User: What is the target?

Reply: It is a retrotransposon gag domain-containing protein from Araneoidea, a group of spiders, possibly just one domain of that protein.

User: These are the sequences.

Target: MDSNLPTIPPFETGASPEEAWRHWRQDFEDYVEALRYGKEPEKTKTALFRHVCGDELQKQFRSFGLKPEGTLQQILDEFDNFFKDYQNEIYVSFKFLEMKQSREDKFSDYYSRLKSAVTEFNYGNLSDRVICDKIVQGLLDKPLQERLIRETARKAKALQVVVSYCKAAEHSKRTSPGNEW

Starting minibinder, 68 residues: MTIDEIIEEQRGYFKSEEDFRQFERLFRKVIRKGLPPGAAGYLLLKILTLKKNGFSMDEIEEIIEEMM

Predicted complex (target, then binder):
């Protein structure tokens, strides 16, 4: 009975990703100890990790760019560092995305600034939505913003459609620098 | 900042404790999804933007869950 340890379940991100990682890592290390894998070659131990860790960790592992000949400890250390800063990176991304168009910003300058800044973060499958929603969330033109928030709440519009609406609205209101924009 | 601290900082967007707790449950669900941290930050902003613009927490939850 005790010699037939079931494989551990794959990693699942919990409500606290760093805590979920620490718990799963401990379970994995206990599993390795129970299998008596301490003296196995590093290739065997890293293959075990990749086999049991699940799709989420496998995708993240590939992004680390570790050498194929790396050790299990190097893999675990990389994940330790990734999860240590996870919460802070969420907050930094959120605060960055609160950027708004000011009265001094032409829409084109605001849009260019956003495009440059958005490349600094990994948004996964949401990248196309991020730019569109961020443009709208930070718009100076409040009536247009309110309309676009409702129109794009469930489905993104094509980015160039949103950009065209914003440029057209700015042009029709332009009479001088300032609030007429 | 911890997830708990991030959530508490947003309390001012919600006029009732019921709405705030629904927001907390929704955002913890976002975190459990395992998204890149940039994506989680974006979804936090979208939740708050929709709330500020008069969407109910039930509507917001539907919208966010369809995106995940």
């Amino acid at each position: 009975m005790d010699s037939n340890l079931p494989t551990i379940p794959p990693f699942e991100t919990g409500a606290s990703p760093e805590e979920a990682w620490r718990h799963w890592r401990q379970d994995f290390e206990d599993y390795v100890e129970a299998l008596r894998y301490g003296k196995e070659p590093e290739k065997t131990k890293t293959a075990l990790f990749r086999h049991v860790c699940g799709d989420e960790l496998q995708k993240q592992f590939r992004s680390f760019g570790l050498k194929p000949e790396g050790t299990l400890q190097q893999i675990l250390d990389e994940f330790d560092n990734f999860f240590k800063d996870y919460q802070n990176e969420i907050y930094v991304s959120f605060k960055f995305l609160e950027m708004k168009q000011s009265r001094e910003d032409k829409f084109s300058d605001y849009y260019s600034r956003l495009k440059s800044a958005v490349t600094e973060f990994n948004y996964g499958n949401l990248s196309d939505r991020v730019i569109c929603d961020k443009i709208v969330q930070g718009l100076l033109d409040k009536p247009l913003q309110e309309r676009l928030i409702r129109e794009t709440a469930r489905k993104a519009k094509a980015l160039q459609v949103v950009v065209s609406y914003c440029k057209a609205a700015e042009h029709s209101k332009r009479t001088s620098p300032g609030n007429e924009w | 900042m911890t997830i708990d601290e991030i959530i508490e900082e947003q309390r001012g967007y919600f006029k009732s404790e019921e709405d705030f707790r629904q927001f907390e449950r929704l955002f913890r669900k976002v975190i459990r999804k395992g998204l890149p941290p940039g994506a989680a930050g974006y979804l936090l902003l979208k939740i708050l933007t929709l709330k500020k613009n008069g969407f109910s927490m039930d509507e917001i939850e539907e919208i966010i869950e369809e995106m995940m």

Where is the site?

Reply: It is a mostly helical surface. The binder's third helix lies along the target's Tyr86, Ile90, Phe94 and Leu97 and reaches Tyr123, Asp133 and Ala153, while its first helix meets target Tyr91. Every structure and binding effect described here is a computational prediction, not a measurement.

User: Taking the starting binder as the current lead, does Glu9→Asp with Ala39→Ser compromise recognition of the target?

Reply: Yes, predicted recognition suffers. Binder Glu9 packs and hydrogen bonds with target Tyr91, and the shorter Asp loses both contacts. Ser39 trades packing on target Tyr123 for a hydrogen bond to its backbone. Either substitution could be responsible, and neither is kept.

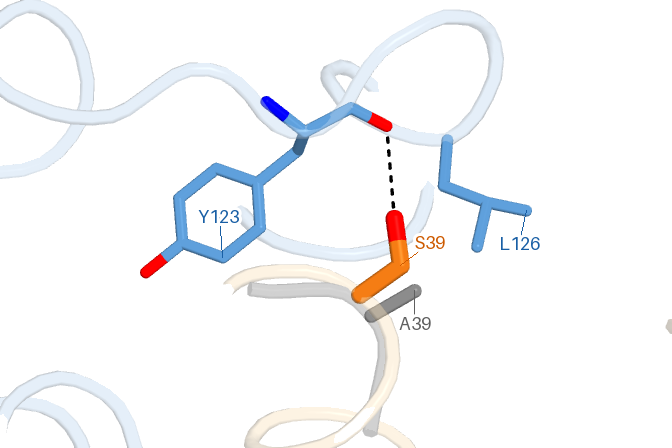
Ala39→Ser near target Tyr123 and Leu126, with the old side chain gray, the new one orange and target residues blue. These views use one predicted model apiece and draw its polar contacts as dashes; the text goes by what most predictions agree on, which may be fewer bonds.

User: If the Leu45→Trp variant were made, would it lose its grip?

Reply: No, its grip is predicted to tighten. Leu45 touches target Phe94, Leu97 and Gln137. Trp keeps these, adds target Glu98 and Asp133, and hydrogen bonds to the backbone of Leu97. The broad indole, with its NH donor, probably suits this partly greasy, partly polar patch. This becomes the current lead.

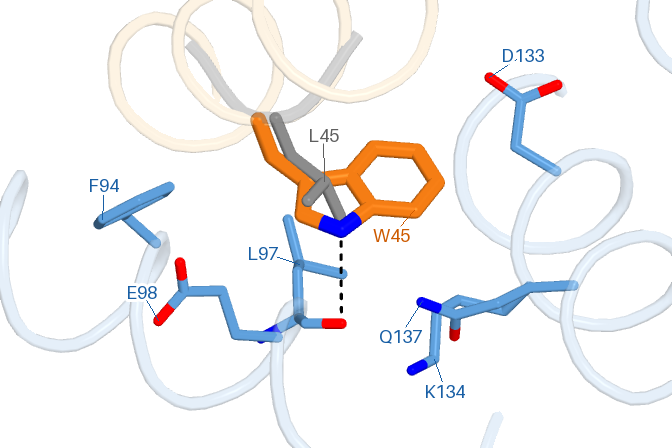
Leu45→Trp among target Phe94, Leu97, Glu98, Asp133 and Gln137.

User: Imagine the current lead with only Pro37→Asp. How would its affinity compare?

Reply: Predicted affinity is roughly unchanged. Asp rests against target Tyr86 and Glu89 as Pro does, and the like charge beside Glu89 has no evident net cost. The lead keeps Pro37.

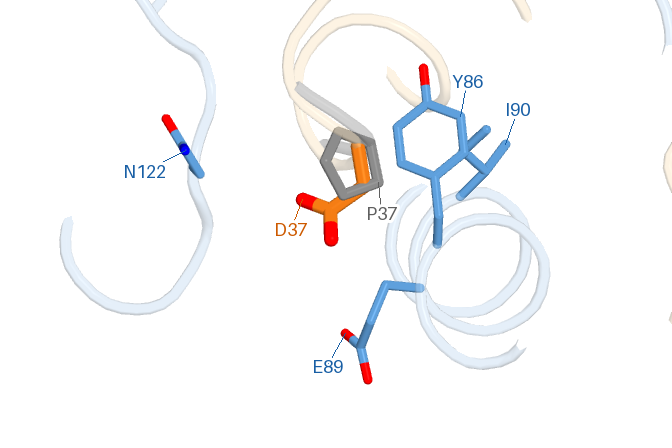
Pro37→Asp beside target Tyr86, Glu89 and Ile90.

User: Might a variant with Ala39→Lys, Trp45→Thr and Asn53→Asp bind more poorly?

Reply: Yes, poorer binding is expected. Thr45 touches target Ser93, Phe94 and Leu97 but lacks the indole's reach and hydrogen bond. Lys39 exchanges contacts with target Asn122 and Tyr123 for Leu126, and Asp53 loses a backbone hydrogen bond to target Arg150. Removing Trp plausibly contributes, though the effects cannot be separated. The lead stands.

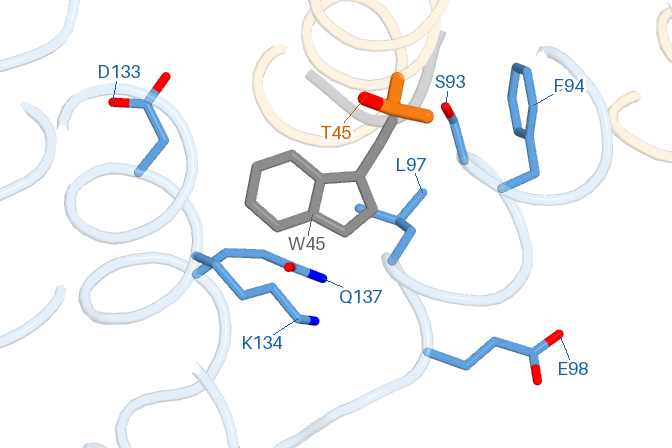
Trp45→Thr near target Ser93, Phe94, Leu97 and Glu98.

User: Is Ala40→Phe with Phe55→Leu an improvement or a regression?

Reply: A large predicted regression, so it is dropped. Phe40 adds target Tyr86 to Ala's contact with Ile90, while Leu55 retains target Arg150 but loses Ala153. Crowding at 40 or reduced coverage at 55 could matter, but these modest contact changes do not explain so large a fall.

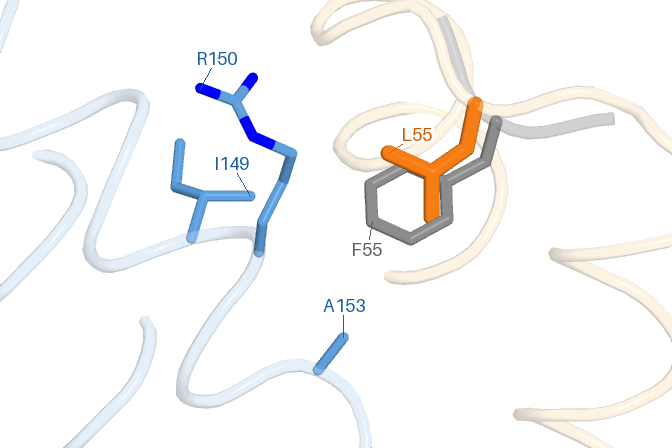
Phe55→Leu near target Ile149, Arg150 and Ala153.

User: Is Arg32→Glu with Gly34→Val worth pursuing?

Reply: Yes, it is predicted to bind better and becomes the current lead. Where Arg32 touches target Gly14 and Ala15, Glu keeps Gly14 and makes a backbone hydrogen bond to target Thr13. Gly34 only grazes the target, whereas Val34's backbone hydrogen bonds to target Tyr86. Binder Pro36 and Pro37 also gain contact with target Phe82, suggesting that the loop settles more snugly.

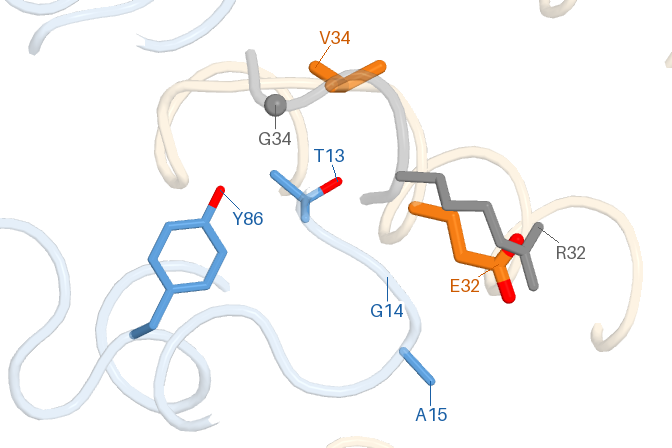
Arg32→Glu and Gly34→Val near target Thr13, Gly14, Ala15 and Tyr86.

User: Does Ala40→Val with Glu62→Gly compromise recognition?

Reply: No, computed recognition is about the same. Val40 sits on target Ile90 as Ala does. Gly62 gives up the salt bridge to target Arg154, so that pairing may be dispensable, unless Val compensates. Neither is carried forward.

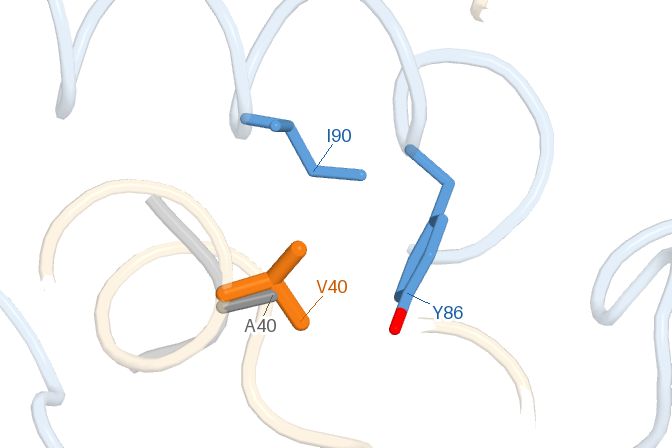
Ala40→Val beside target Tyr86 and Ile90.

User: Would Phe20→Tyr loosen the binder's grip?

Reply: No, the modelled grip holds about level. Neither ring makes lasting contact with the target, so the added hydroxyl presumably has little to offer. Phe20 stays.

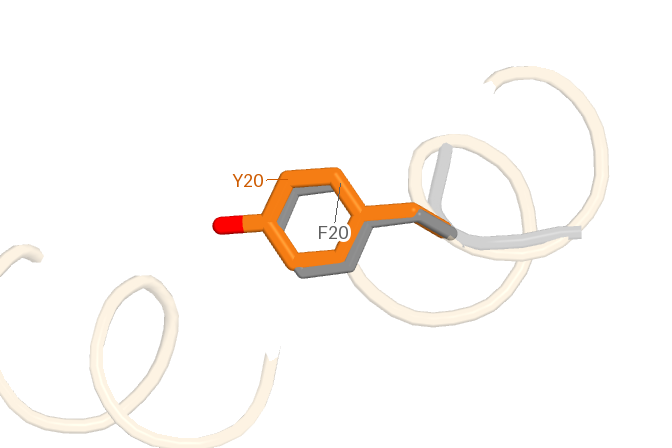
Phe20→Tyr, with no target residue close enough to draw.

User: Suppose the lead differs only by Val30→Ile, Ile31→Val and Glu32→Arg. How does affinity compare?

Reply: Predicted affinity is higher, making this the current lead. Position 30 stays off the target, Val31 only brushes the target Pro17 that Ile rests on, and the restored Arg32 loses Glu's backbone hydrogen bond to target Thr13. Those changes do not explain the gain. In this lead, however, binder Val34 nestles against target Phe11, Phe82 and Phe83, and binder Lys33 pairs with target Glu56, so the benefit may be indirect.

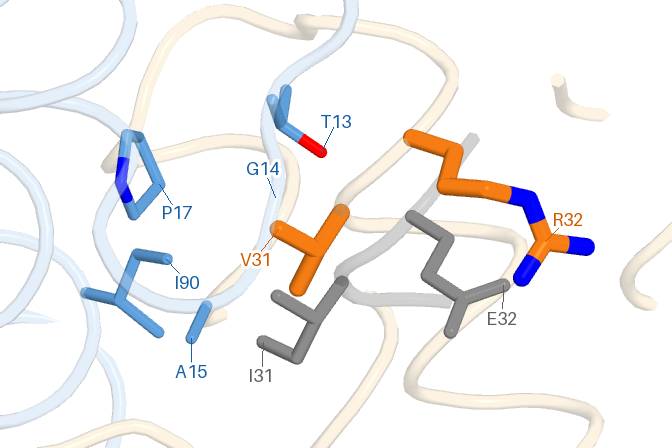
Ile31→Val and Glu32→Arg near target Thr13, Gly14 and Pro17.

User: Might Gln10→Arg bind more poorly?

Reply: No, binding should be similar by prediction. Arg keeps Gln's contact with target Phe94 and forms a salt bridge to target Glu98, but also approaches the positive target Lys95. Attraction and repulsion may cancel. The lead is unchanged.

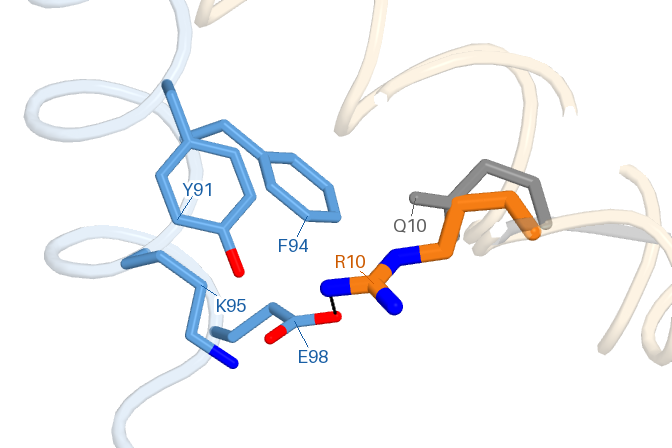
Gln10→Arg near target Phe94, Lys95 and Glu98.

User: Is Gln10→Gly a step forward or back?

Reply: Neither, it is predicted to perform on par. The contact with target Phe94 disappears, while binder Ile6 picks up target Gln87 and Ile90. The first helix seems able to shift and compensate. Gln10 remains.

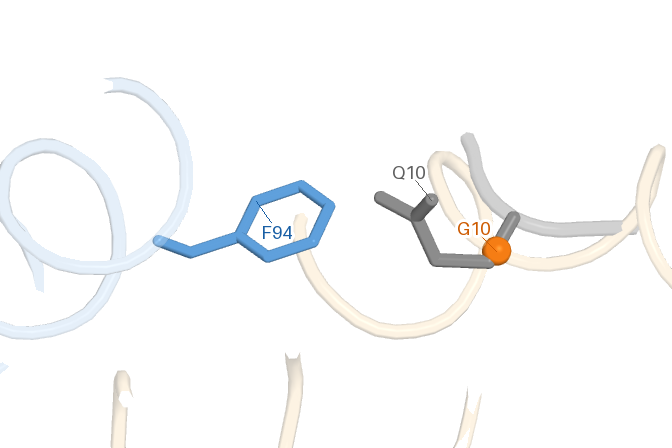
Gln10→Gly beside target Phe94.

User: Is Gln10→Val with Pro36→Thr worth pursuing?

Reply: No, it is predicted to bind worse and is set aside. Val10 still touches target Phe94, and Thr36 still touches target Asn122. However, binder Lys33 loses its salt bridge to target Glu56, and binder Val34 loses target Phe11 and Glu56. Since position 10 tolerates very different residues, losing proline's rigidity in the loop is the likelier cause, though it is not isolated.

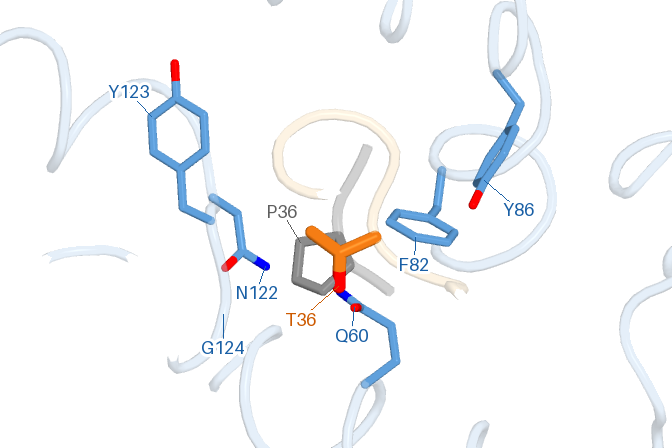
Pro36→Thr near target Phe82, Tyr86 and Asn122.

User: Does Gln10→Pro with Met67→Leu compromise recognition?

Reply: No, predicted recognition is essentially unaffected. Pro10 lets go of target Phe94, while binder Ile3 finds target Ala15 and Pro17, again suggesting an adaptable first helix. Leu67, hydrophobic like Met, preserves the contact with target Arg129. The lead stays as it is.

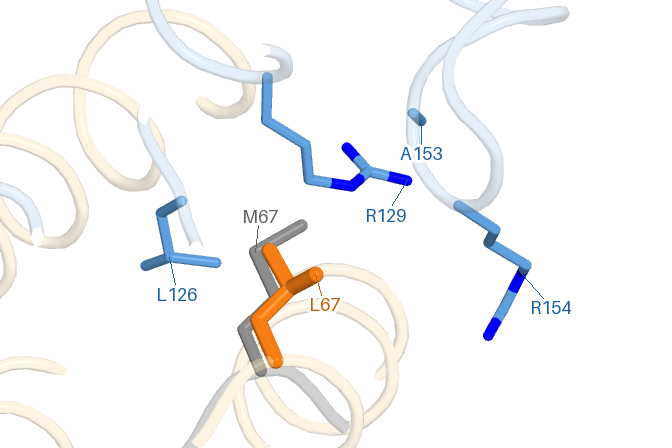
Met67→Leu near target Leu126, Arg129 and Arg154.

User: Would a variant with Met1→Leu, Phe27→Met and Pro36→Asp lose its grip?

Reply: Yes, its predicted grip loosens greatly, and it is not kept. Leu1 retains target Tyr91 and adds a backbone hydrogen bond to target Asn88. Met27 loses Phe's faint touch on target Ile90, and Asp36 only skims the target Asn122 that Pro rests against. Binder Lys33 and Val34 lose the same contacts as with Thr36, which again implicates the loop, although replacing Phe27 could also disturb the binder's own packing.

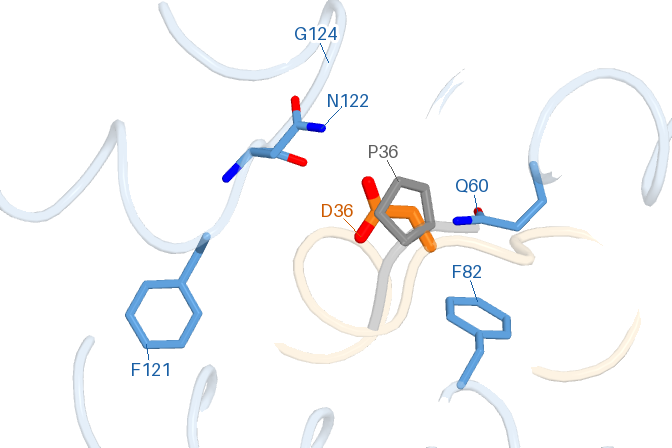
Pro36→Asp near target Gln60, Phe82 and Asn122.

User: Imagine the lead with just Ala39→Gly and Leu44→Glu. How would affinity compare?

Reply: Computed affinity is comparable, so neither is adopted. Gly39 loses Ala's contact with target Tyr123 but keeps the backbone hydrogen bond to target Asn122. Glu44 lies against target Phe94 as Leu does, perhaps using its methylene groups.

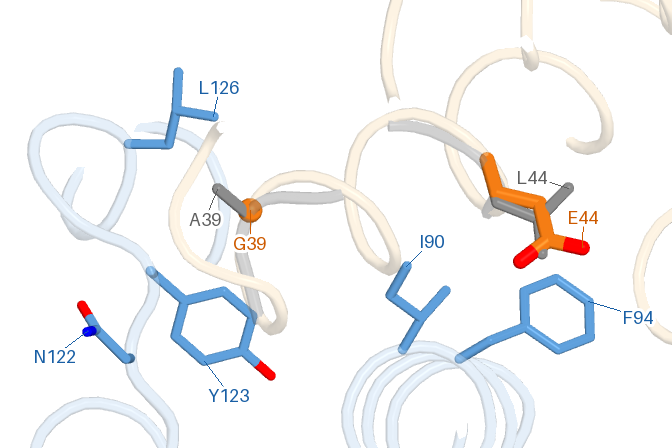
Ala39→Gly and Leu44→Glu near target Phe94, Asn122 and Tyr123.

User: Which design is best overall?

Reply: The one carrying Val30→Ile, Ile31→Val, Gly34→Val and Leu45→Trp, with Arg32 restored. It is predicted to bind far better than the start, with a confidently modelled interface.

Its sequence is: MTIDEIIEEQRGYFKSEEDFRQFERLFRKIVRKVLPPGAAGYLLWKILTLKKNGFSMDEIEEIIEEMM

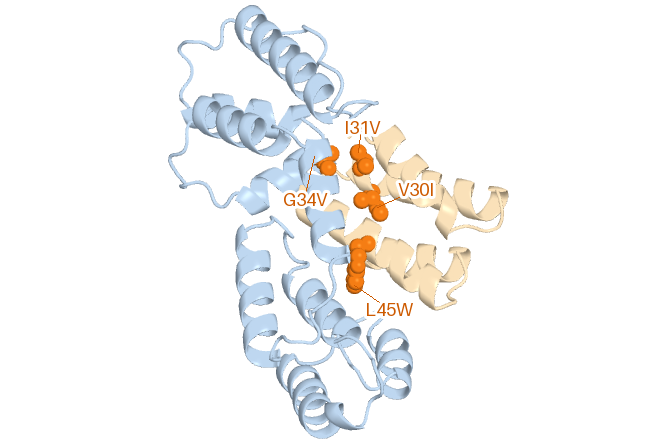
The whole final complex, with the target pale blue, the binder pale orange and side chains that differ from the start as orange spheres.

User: What does this target want from a binder?

Reply: The predictions most clearly favor Trp at binder position 45, covering target Phe94 and Leu97 and donating a backbone hydrogen bond. Nearby, binder Tyr42 and Lys46 hydrogen bond and form a salt bridge, respectively, with target Asp133, though neither is varied.

Evidence from combined substitutions also favors a small hydrophobic Val34 against the target's phenylalanines, Pro36 in the loop, Ala or Gly at 39, Ala or Val at 40, Glu9 reaching target Tyr91, and aromatic Phe55 over target Arg150 and Ala153. Binder positions 10, 20, 37, 44, 62 and 67 each accept some change without predicted gain.

The predictions argue against shrinking Trp45 and, less directly, against replacing Pro36, shortening Glu9, putting Ser or Lys at 39, or combining a bulky ring at 40 with a smaller residue at 55.